The target is a DUF5071 domain-containing protein from Bacteroidota.

Target sequence: MQPQLPKHKGDLEAIADLKNYSYEQVKPIVPELLTWLQDLNWPVAGPIALYLQSIAKHITDDIIAILRGQDEVWKYWLVLVFGTNATAPIDPKLLAEFKRIATQPTKAEIAEETQELALEVIKKTKT

Starting nanobody binder, numbered sequentially along the chain: EVQLVESGGGLVQAGGSLRLSCVASGIIIELTIMAWYRQPPGNERDWVATIAGDATRYADSVKGRFTVSRDNAKNTLYLQMNSLEPEDTATYYCWDTYRSIWGQGTLVTVSS

Backbone model:
């Protein structure tokens, strides 16, 4: 079976088997899977985030590209999932981007409270 | 099997306080993203608060009045609601974001 994308924000059936796929099987659709994390209040977003977290080491560059972009809400949710809720050691490249947000935030990153979140990630990784 | 059970709702006068509880089983709430939502009578379900690790975030309408917290030893999520207003009247739900699972809800009624 090939991995499927949701057809809408509530399409839990389409992604029910997502957890069973390897990175190599989802690699072509990772950028689109990441778009579903733009609002973690969407029913499909949490399950997709949980899966993407399990392959986080393979998708570091995809995450960083979003963190350097213009969608401030999307950036907040990515720091929450891959930083605050990380279940494995954070890739050094990704951690460096979290440190940049924590210590040299943009005005938008402050306003969205993303700096606050990145500071908690840095604190957690020191202890 | 994941189960979320809310409690602590009831009737309270405006200006009063309530503390809601959500007891979880089948998951470890410390390891997920938990949220509170509320559904006013005849209206859509609205986001109230989110907690993940030590990070908390609140809807503008409840900032400074509501506090989300958890007790990891009891696997229980809390919502402390202070300075309650009639507009806070709703059924309150806890939600496991990663699993997209709701509790059954607990009714809060705030009278004038």
């Amino acid at each position: 079976m090939q991995p499927q994308l949701p057809k809408h924000k509530g399409d839990l059936e389409a992604i029910a088997d997502l957890k069973n796929y390897s990175y190599e099987q989802v690699k072509p659709i990772v950028p689109e899977l990441l778009t579903w994390l733009q609002d973690l209040n969407w029913p499909v977003a949490g399950p997709i985030a949980l899966y993407l977290q399990s392959i986080a080491k393979h998708i570091t560059d995809d995450i960083i590209a979003i963190l350097r972009g213009q969608d401030e809400v999307w950036k907040y949710w990515l720091v929450l999932v891959f930083g605050t809720n990380a279940t494995a050691p954070i890739d050094p490249k990704l951690l460096a981007e979290f440190k940049r947000i924590a210590t040299q935030p943009t005005k938008a990153e402050i306003a969205e409270e993303t700096q606050e979140l990145a500071l908690e990630v840095i604190k957690k990784t020191k202890t | 099997e994941v189960q979320l059970v809310e409690s602590g709702g009831g009737l309270v006068q405006a200006g009063g306080s309530l503390r809601l509880s959500c007891v979880a089983s089948g998951i470890i709430i410390e390891l997920t993203i938990m949220a509170w939502y509320r559904q006013p009578p005849g209206n859509e379900r609205d986001w109230v608060a989110t907690i993940a690790g030590d990070a908390t975030r609140y809807a503008d309408s409840v900032k400074g009045r509501f506090t989300v917290s958890r007790d990891n030893a009891k696997n229980t999520l809390y919502l402390q609601m202070n300075s309650l207003e009639p507009e806070d009247t709703a059924t309150y739900y806890c939600w496991d974001t990663y699993r997209s699972i709701w509790g059954q809800g607990t009714l809060v009624t705030v009278s004038s």

Every structure and every effect on binding described here is a computer prediction, not a measurement.

## Variant 1

Problem. What follows from changing the binder's tyrosine 98 to tryptophan, in CDR3?

Solution. Predicted affinity falls sharply. Tyr98 rests against the target's helical residues Gly46, Ala49 and Leu50 and hydrogen-bonds to its Gln53. The variant cannot be placed reliably on the target, but a larger ring without the hydroxyl may fit this surface poorly. The starting design remains the incumbent.

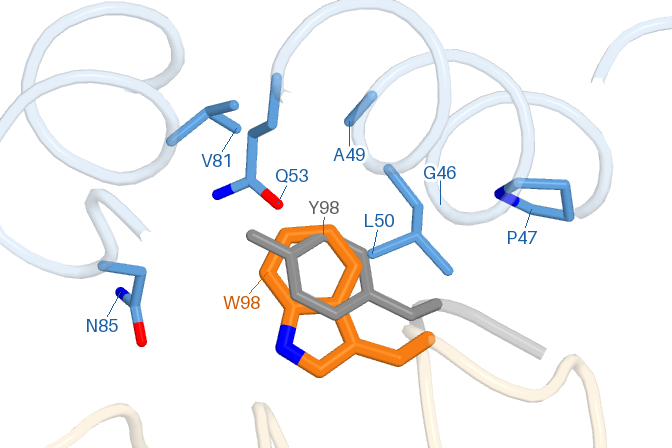
Tyrosine 98 to tryptophan near target Gly46, Leu50 and Gln53, with the old side chain gray, the new one orange and target residues blue. Dashes in these pictures mark polar contacts in a single prediction; only those that persist from model to model count as bonds in the text.

## Variant 2

Problem. How does the binder respond to changing isoleucine 33 to methionine, in CDR1?

Solution. The replacement is predicted to weaken binding greatly, and the incumbent stays. Ile33 lies against the target's Leu80, whereas the methionine variant has no dependable docking. Both side chains are hydrophobic, so isoleucine's compact, branched shape may be what matters.

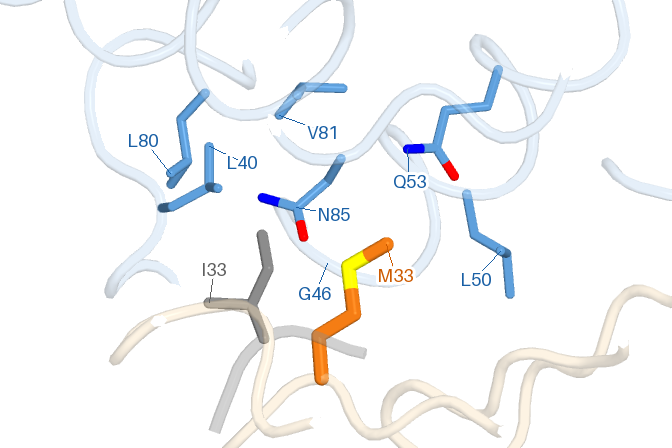
Isoleucine 33 to methionine, with target Leu40, Leu80 and Val81.

## Variant 3

Problem. What is the effect of changing the binder's tyrosine 98 to isoleucine?

Solution. Predicted affinity is far lower than the incumbent's, and the replacement is dropped. No trustworthy bound arrangement emerges. Isoleucine lacks both the flat ring that covers the target helix and a group to bond with target Gln53, suggesting that hydrophobicity alone is insufficient.

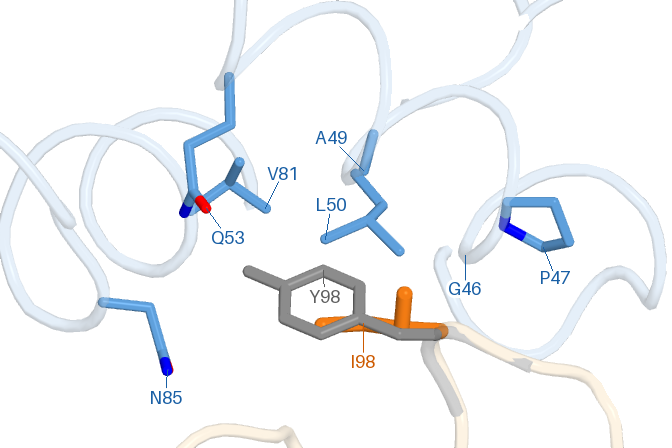
Tyrosine 98 to isoleucine, overlaid on the earlier pose beside target Gly46, Leu50 and Gln53.

## Variant 4

Problem. The binder takes two replacements, alanine 55 to leucine in CDR2 and serine 100 to isoleucine in CDR3. What happens?

Solution. The pair is predicted to destabilize the complex severely and is discarded. In the incumbent, Ala55 grazes target Leu80 and Leu117, while Ser100 meets target Leu12 and Pro47 and hydrogen-bonds to the backbone of target Pro43. Added bulk might crowd either site, but the variant's placement is uncertain and the two effects cannot be separated.

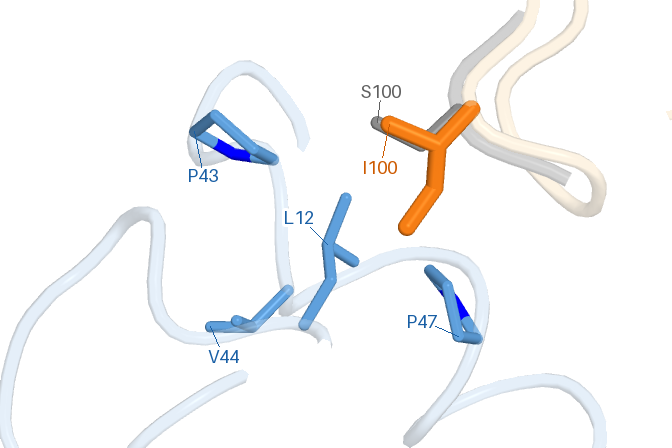
Serine 100 to isoleucine, overlaid on the earlier pose with target Leu12, Pro43 and Pro47.

## Variant 5

Problem. How does the binder fare on changing tyrosine 98 to serine?

Solution. Predicted affinity drops steeply, so the incumbent stands. The variant yields no reliable complex. Serine retains a hydroxyl, but is probably too short to reach target Gln53 or to cover the helix as the ring does.

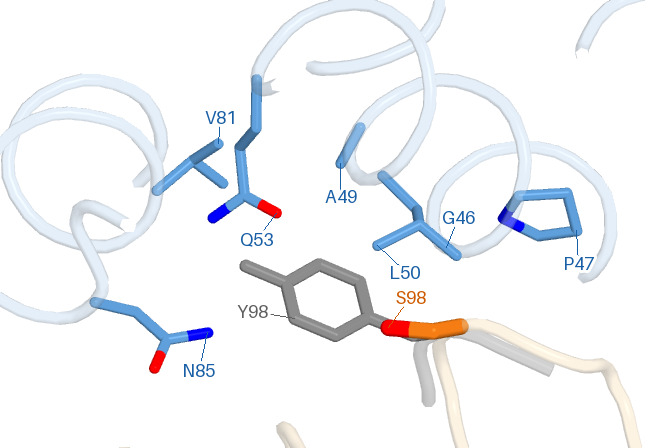
Tyrosine 98 to serine, with target Ala49, Leu50 and Gln53.

## Variant 6

Problem. In the binder's CDR1, what does changing threonine 32 to serine do?

Solution. Predicted affinity rises, and this variant becomes the incumbent. Both residues only brush the target's Asn85, while elsewhere the binder's Ser100 gains packing against target Pro43. Losing a methyl group may let the binder settle differently, though the local contacts do not explain the gain.

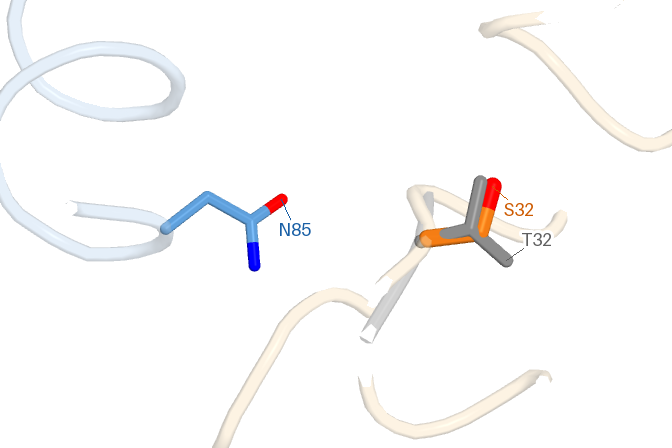
Threonine 32 to serine, beside target Asn85.

## Variant 7

Problem. What results from changing the binder's alanine 52 to asparagine, in CDR2, together with serine 100 to valine?

Solution. Together they are predicted to weaken binding greatly, and neither is kept. Ala52 sits against target Leu80, and Ser100 contacts target Leu12, Pro43 and Pro47. A larger, polar residue may suit Leu80 poorly, and valine cannot make serine's side-chain hydrogen bond. With two replacements and no credible docking, the cause remains open.

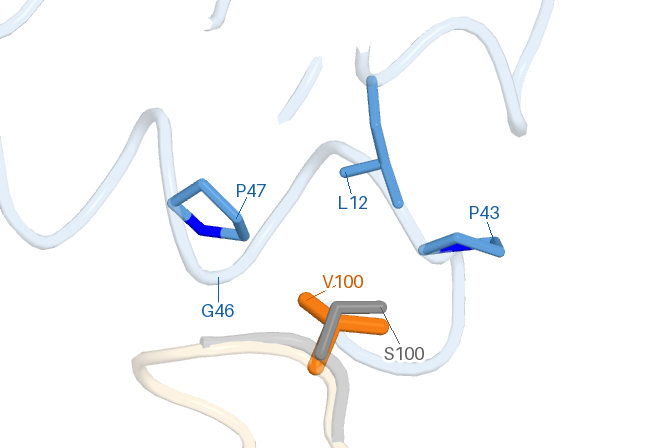
Serine 100 to valine, overlaid on the earlier pose near target Leu12, Pro43 and Pro47.

## Variant 8

Problem. What comes of changing the binder's serine 32 to phenylalanine?

Solution. Predicted affinity is much lower, so Ser32 stays. Serine makes only glancing contact with target Asn85, and the variant has no well-defined bound position. Since serine outperforms both threonine and phenylalanine, this part of CDR1 may have little room to spare.

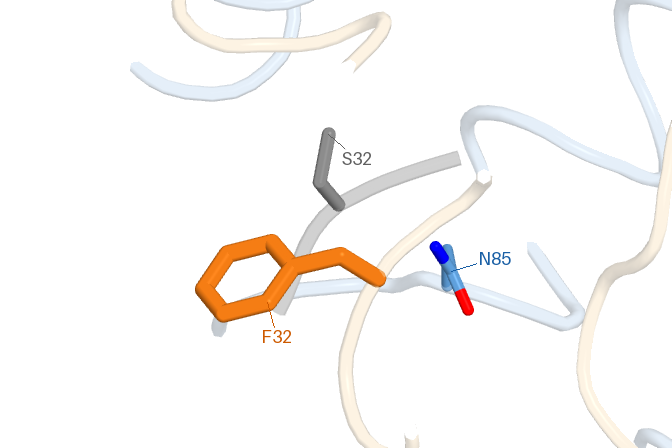
Serine 32 to phenylalanine, beside target Asn85.

## Variant 9

Problem. What does changing the binder's serine 100 to isoleucine do on its own?

Solution. It is predicted to destabilize the complex, and the incumbent holds. Isoleucine still touches target Leu12, Pro43 and Pro47 but gives up the hydrogen bond to the Pro43 backbone. Elsewhere, binder Trp95 and Thr97 lose their packing on target Asn41 and Leu40, and binder Arg57 loses its bond to the backbone of target Glu112. Binder Trp47 and Arg57 gain contact with target Asn41 and Trp77, respectively. Such scattered changes suggest that the bulkier side chain shifts the binder.

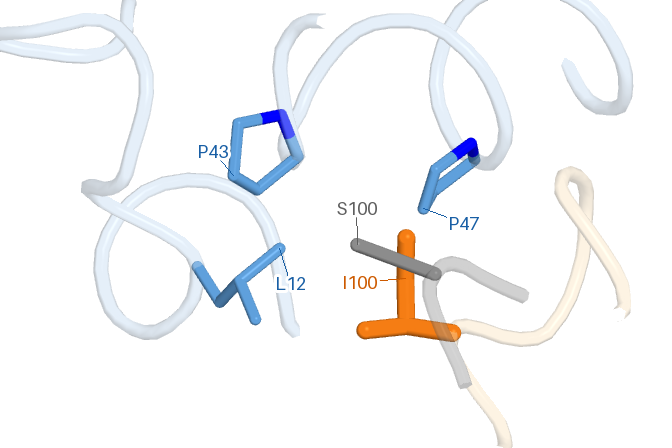
Serine 100 to isoleucine, with target Leu12, Pro43 and Pro47.

## Variant 10

Problem. In the binder's CDR2, what is the effect of changing arginine 57 to lysine?

Solution. The replacement is predicted to strengthen binding and joins Ser32 in the incumbent. Lysine keeps the packing on target Tyr76 and both the salt bridge and backbone hydrogen bond to target Glu112, but lacks arginine's salt bridge to target Glu113. Binder Trp47 gains packing on target Asn41, while binder Tyr98 and Ser100 lose theirs on target Asn85 and Pro43. The smaller charged tip may fit this acidic patch better, although the contacts offer no clear explanation.

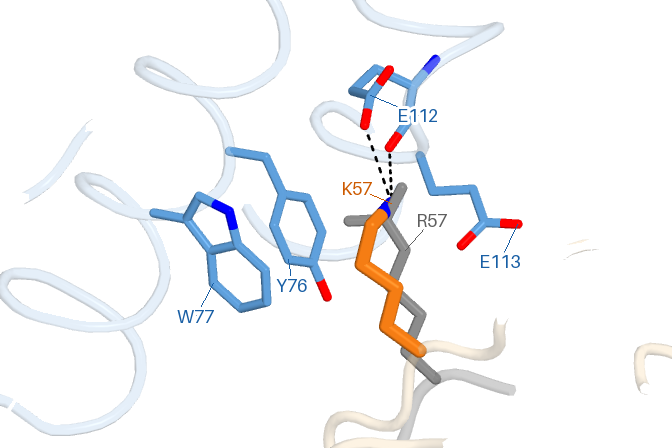
Arginine 57 to lysine, with target Tyr76, Glu112 and Glu113.

## Variant 11

Problem. How does the binder fare with leucine 31 to aspartate, in CDR1, plus serine 100 to asparagine?

Solution. Predicted affinity is essentially unchanged, and the incumbent is retained. Either residue at position 31 merely skims target Asn85. Asn100 lies against target Pro43, without serine's bond to that backbone or its packing on target Leu12 and Pro47. Both positions seem tolerant, unless opposing effects cancel.

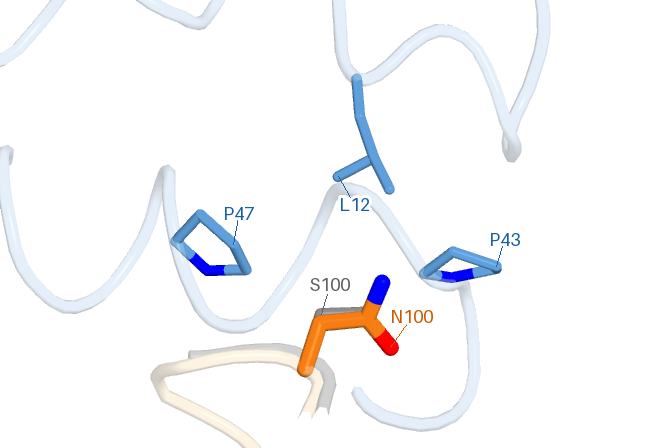
Serine 100 to asparagine, with target Leu12, Pro43 and Pro47.

## Variant 12

Problem. What happens on changing the binder's tyrosine 98 to lysine?

Solution. Predicted affinity falls a long way, and tyrosine is kept. In the incumbent it covers target Gly46, Ala49 and Leu50 and hydrogen-bonds to target Gln53 and Asn85. The lysine variant cannot be positioned with confidence. A flexible, charged chain is probably a poor substitute for a ring on this uncharged surface.

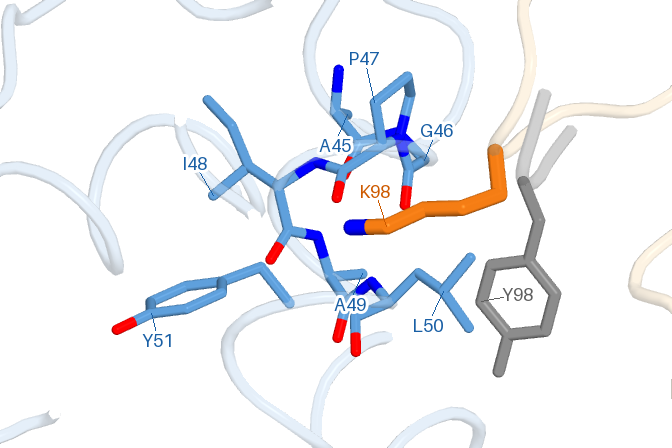
Tyrosine 98 to lysine, overlaid on the earlier pose with target Gly46, Ala49 and Leu50.

## Variant 13

Problem. Two replacements lie in the binder's CDR2: threonine 50 to histidine and glycine 53 to asparagine. What is their joint effect?

Solution. Predicted affinity is higher, and both enter the incumbent. Thr50 packs against target Trp77; histidine preserves that contact and adds packing and a hydrogen bond with target Tyr76, as suits a polar aromatic ring. Gly53 hardly reaches target Thr84 and Asn85, whereas asparagine hydrogen-bonds to the Thr84 backbone. Binder Lys57 also gains contact with target Glu113. Either replacement, or both, could account for the gain.

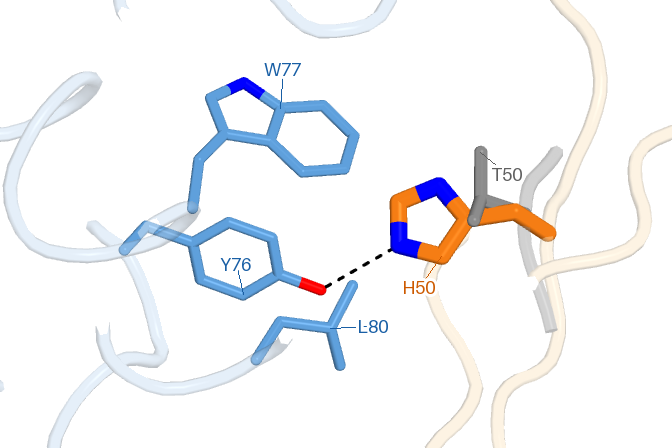
Threonine 50 to histidine, with target Tyr76, Trp77 and Leu80.

## Variant 14

Problem. What follows from changing the binder's isoleucine 33 to histidine, in CDR1, and aspartate 54 to asparagine, in CDR2?

Solution. The combination is predicted to destabilize the complex strongly and is set aside. His33 retains contact with target Leu80 and also reaches target Leu40 and Trp77. Asn54 removes a negative charge near target Glu120, but the binder's backbone hydrogen bond from position 54 to that residue disappears. Binder Trp47 and Asn53 gain packing on target Asn41 and Thr84, while binder Lys57 and Tyr98 lose it on target Glu113 and Ala49. A polar ring among hydrophobic residues could be costly, as could the lost bond; this variant cannot distinguish them.

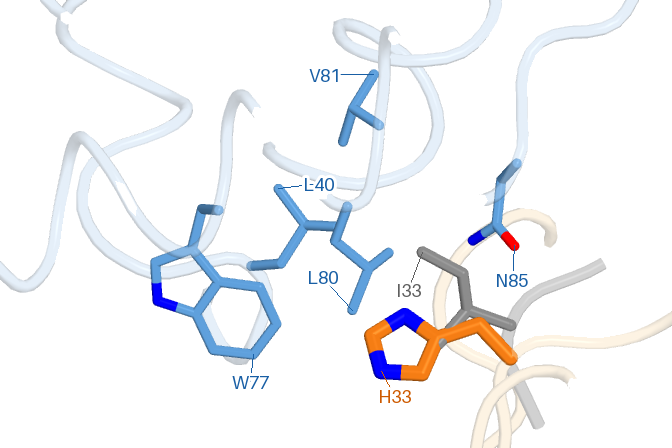
Isoleucine 33 to histidine, with target Leu40, Trp77 and Leu80.

## Variant 15

Problem. How does the binder respond to asparagine 53 to aspartate combined with tyrosine 98 to asparagine?

Solution. Predicted affinity is lower, leaving the incumbent in place. Asp53 trades the bond to the target's Thr84 backbone for packing and a salt bridge with target Lys124. Asn98 still hydrogen-bonds to target Asn85 but loses the ring's packing there and on target Gly46, Ala49 and Leu50. Binder Leu31 and Ile33 gain contacts with target Asn85, and binder Trp47 with target Asn41. Losing the ring plausibly outweighs these additions, though neither replacement is tested alone.

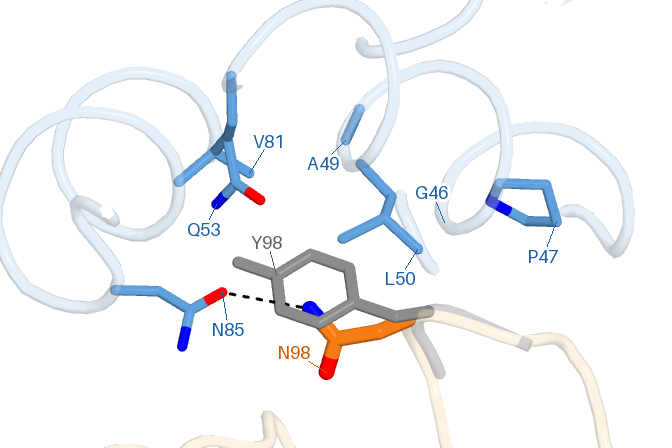
Tyrosine 98 to asparagine, with target Gly46, Leu50 and Asn85.

## Variant 16

Problem. What does changing the binder's serine 100 to aspartate do?

Solution. Predicted affinity holds about level, and serine stays. Aspartate only grazes target Leu12, Pro43 and Pro47, giving up serine's packing and hydrogen bond, and binder Tyr98 loses contact with target Ala49. These interactions apparently contribute little on balance.

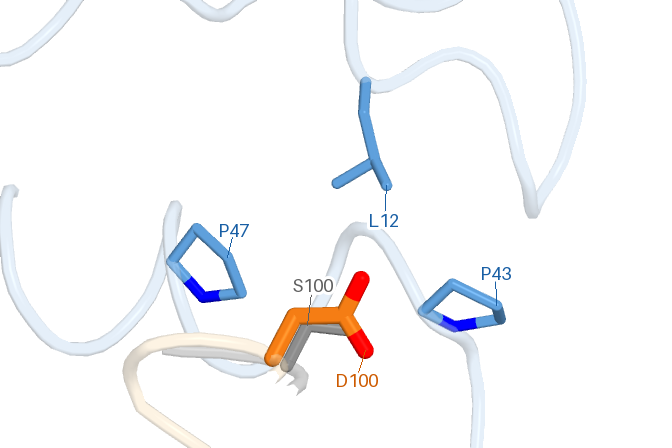
Serine 100 to aspartate, with target Leu12, Pro43 and Pro47.

## Variant 17

Problem. What is the effect of changing the binder's serine 100 to valine alone?

Solution. There is little change in predicted affinity, so the incumbent remains. Valine keeps the packing on target Leu12 and Pro47 without bonding to target Pro43, and binder Tyr98 again loses contact with target Ala49. The hydrogen bond therefore seems dispensable, pointing to bulk as isoleucine's drawback here. Suspicion in variant 7 also shifts toward Asn52, although that variant has a different background.

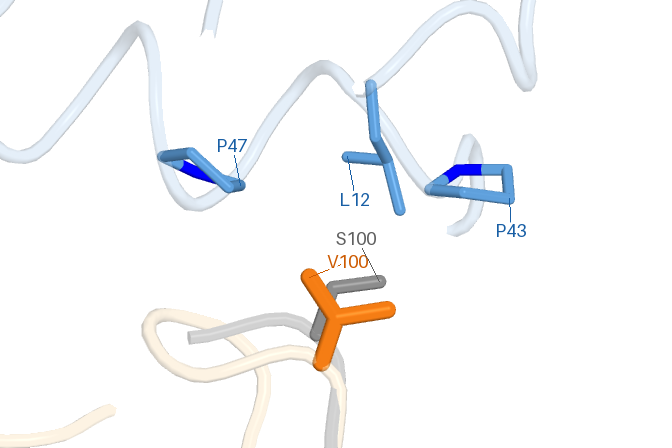
Serine 100 to valine, with target Leu12, Pro43 and Pro47.

## Variant 18

Problem. In the binder's CDR2, what comes of changing histidine 50 to leucine?

Solution. The replacement is predicted to weaken binding, and histidine is retained. Leucine lies against target Trp77 and Leu80 but loses both packing and hydrogen bonding with target Tyr76. Binder Lys57 loses its bond to the target's Glu112 backbone and its packing on target Glu113, while binder Trp47 takes over from Trp95 against target Asn41. This suggests that His50 contributes in its own right, probably through Tyr76.

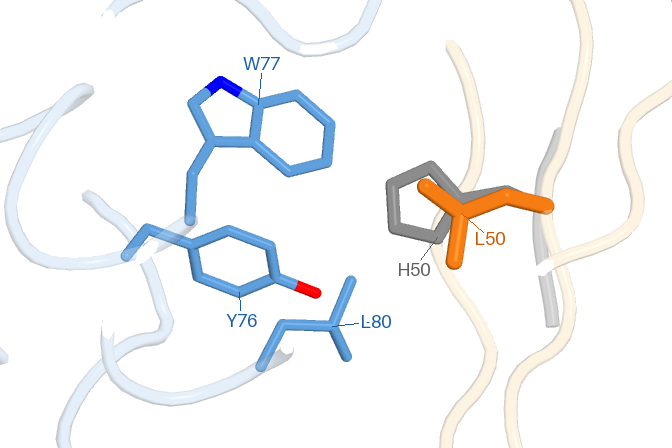
Histidine 50 to leucine, with target Tyr76, Trp77 and Leu80.

## The final design

The best design is variant 13, carrying threonine 32 to serine, threonine 50 to histidine, glycine 53 to asparagine and arginine 57 to lysine. Its predicted affinity is far higher than the starting design's, and its interface is modelled with confidence.

Final sequence: EVQLVESGGGLVQAGGSLRLSCVASGIIIELSIMAWYRQPPGNERDWVAHIANDATKYADSVKGRFTVSRDNAKNTLYLQMNSLEPEDTATYYCWDTYRSIWGQGTLVTVSS

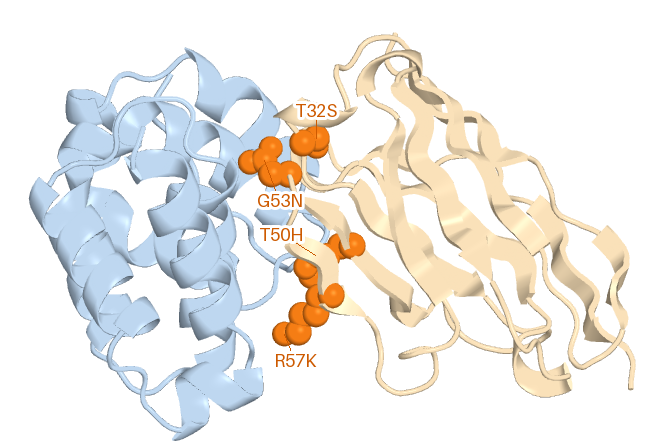
The whole final complex, with the target pale blue, the binder pale orange and the side chains that differ from the start as orange spheres.

## What this target wants

The predictions favor tyrosine at binder position 98, with its ring against the target helix around Gly46 and Leu50 and its hydroxyl available to target Asn85 or Gln53. Against target Leu80 they favor compact hydrophobic residues: isoleucine at 33 and, less certainly, alanine at 52. Binder Tyr37, Trp95 and Thr97 meet the target's Leu40 and Asn41 loop, though alternatives there are untested.

In CDR2, the favored combination is a polar ring at 50 for target Tyr76 and Trp77, lysine at 57 for target Glu112, and possibly asparagine at 53 for the target's Thr84 backbone. The binder's backbone at 54 and 55 bonds to target Glu120, and its framework Lys63 forms a salt bridge with target Glu113.

Binder position 32 does best with little serine, while 100 tolerates several modestly sized side chains. The predictions argue against phenylalanine at 32, isoleucine at 100, leucine at 50 and methionine at 33, against pairing His33 with Asn54, and most consistently against giving up Tyr98.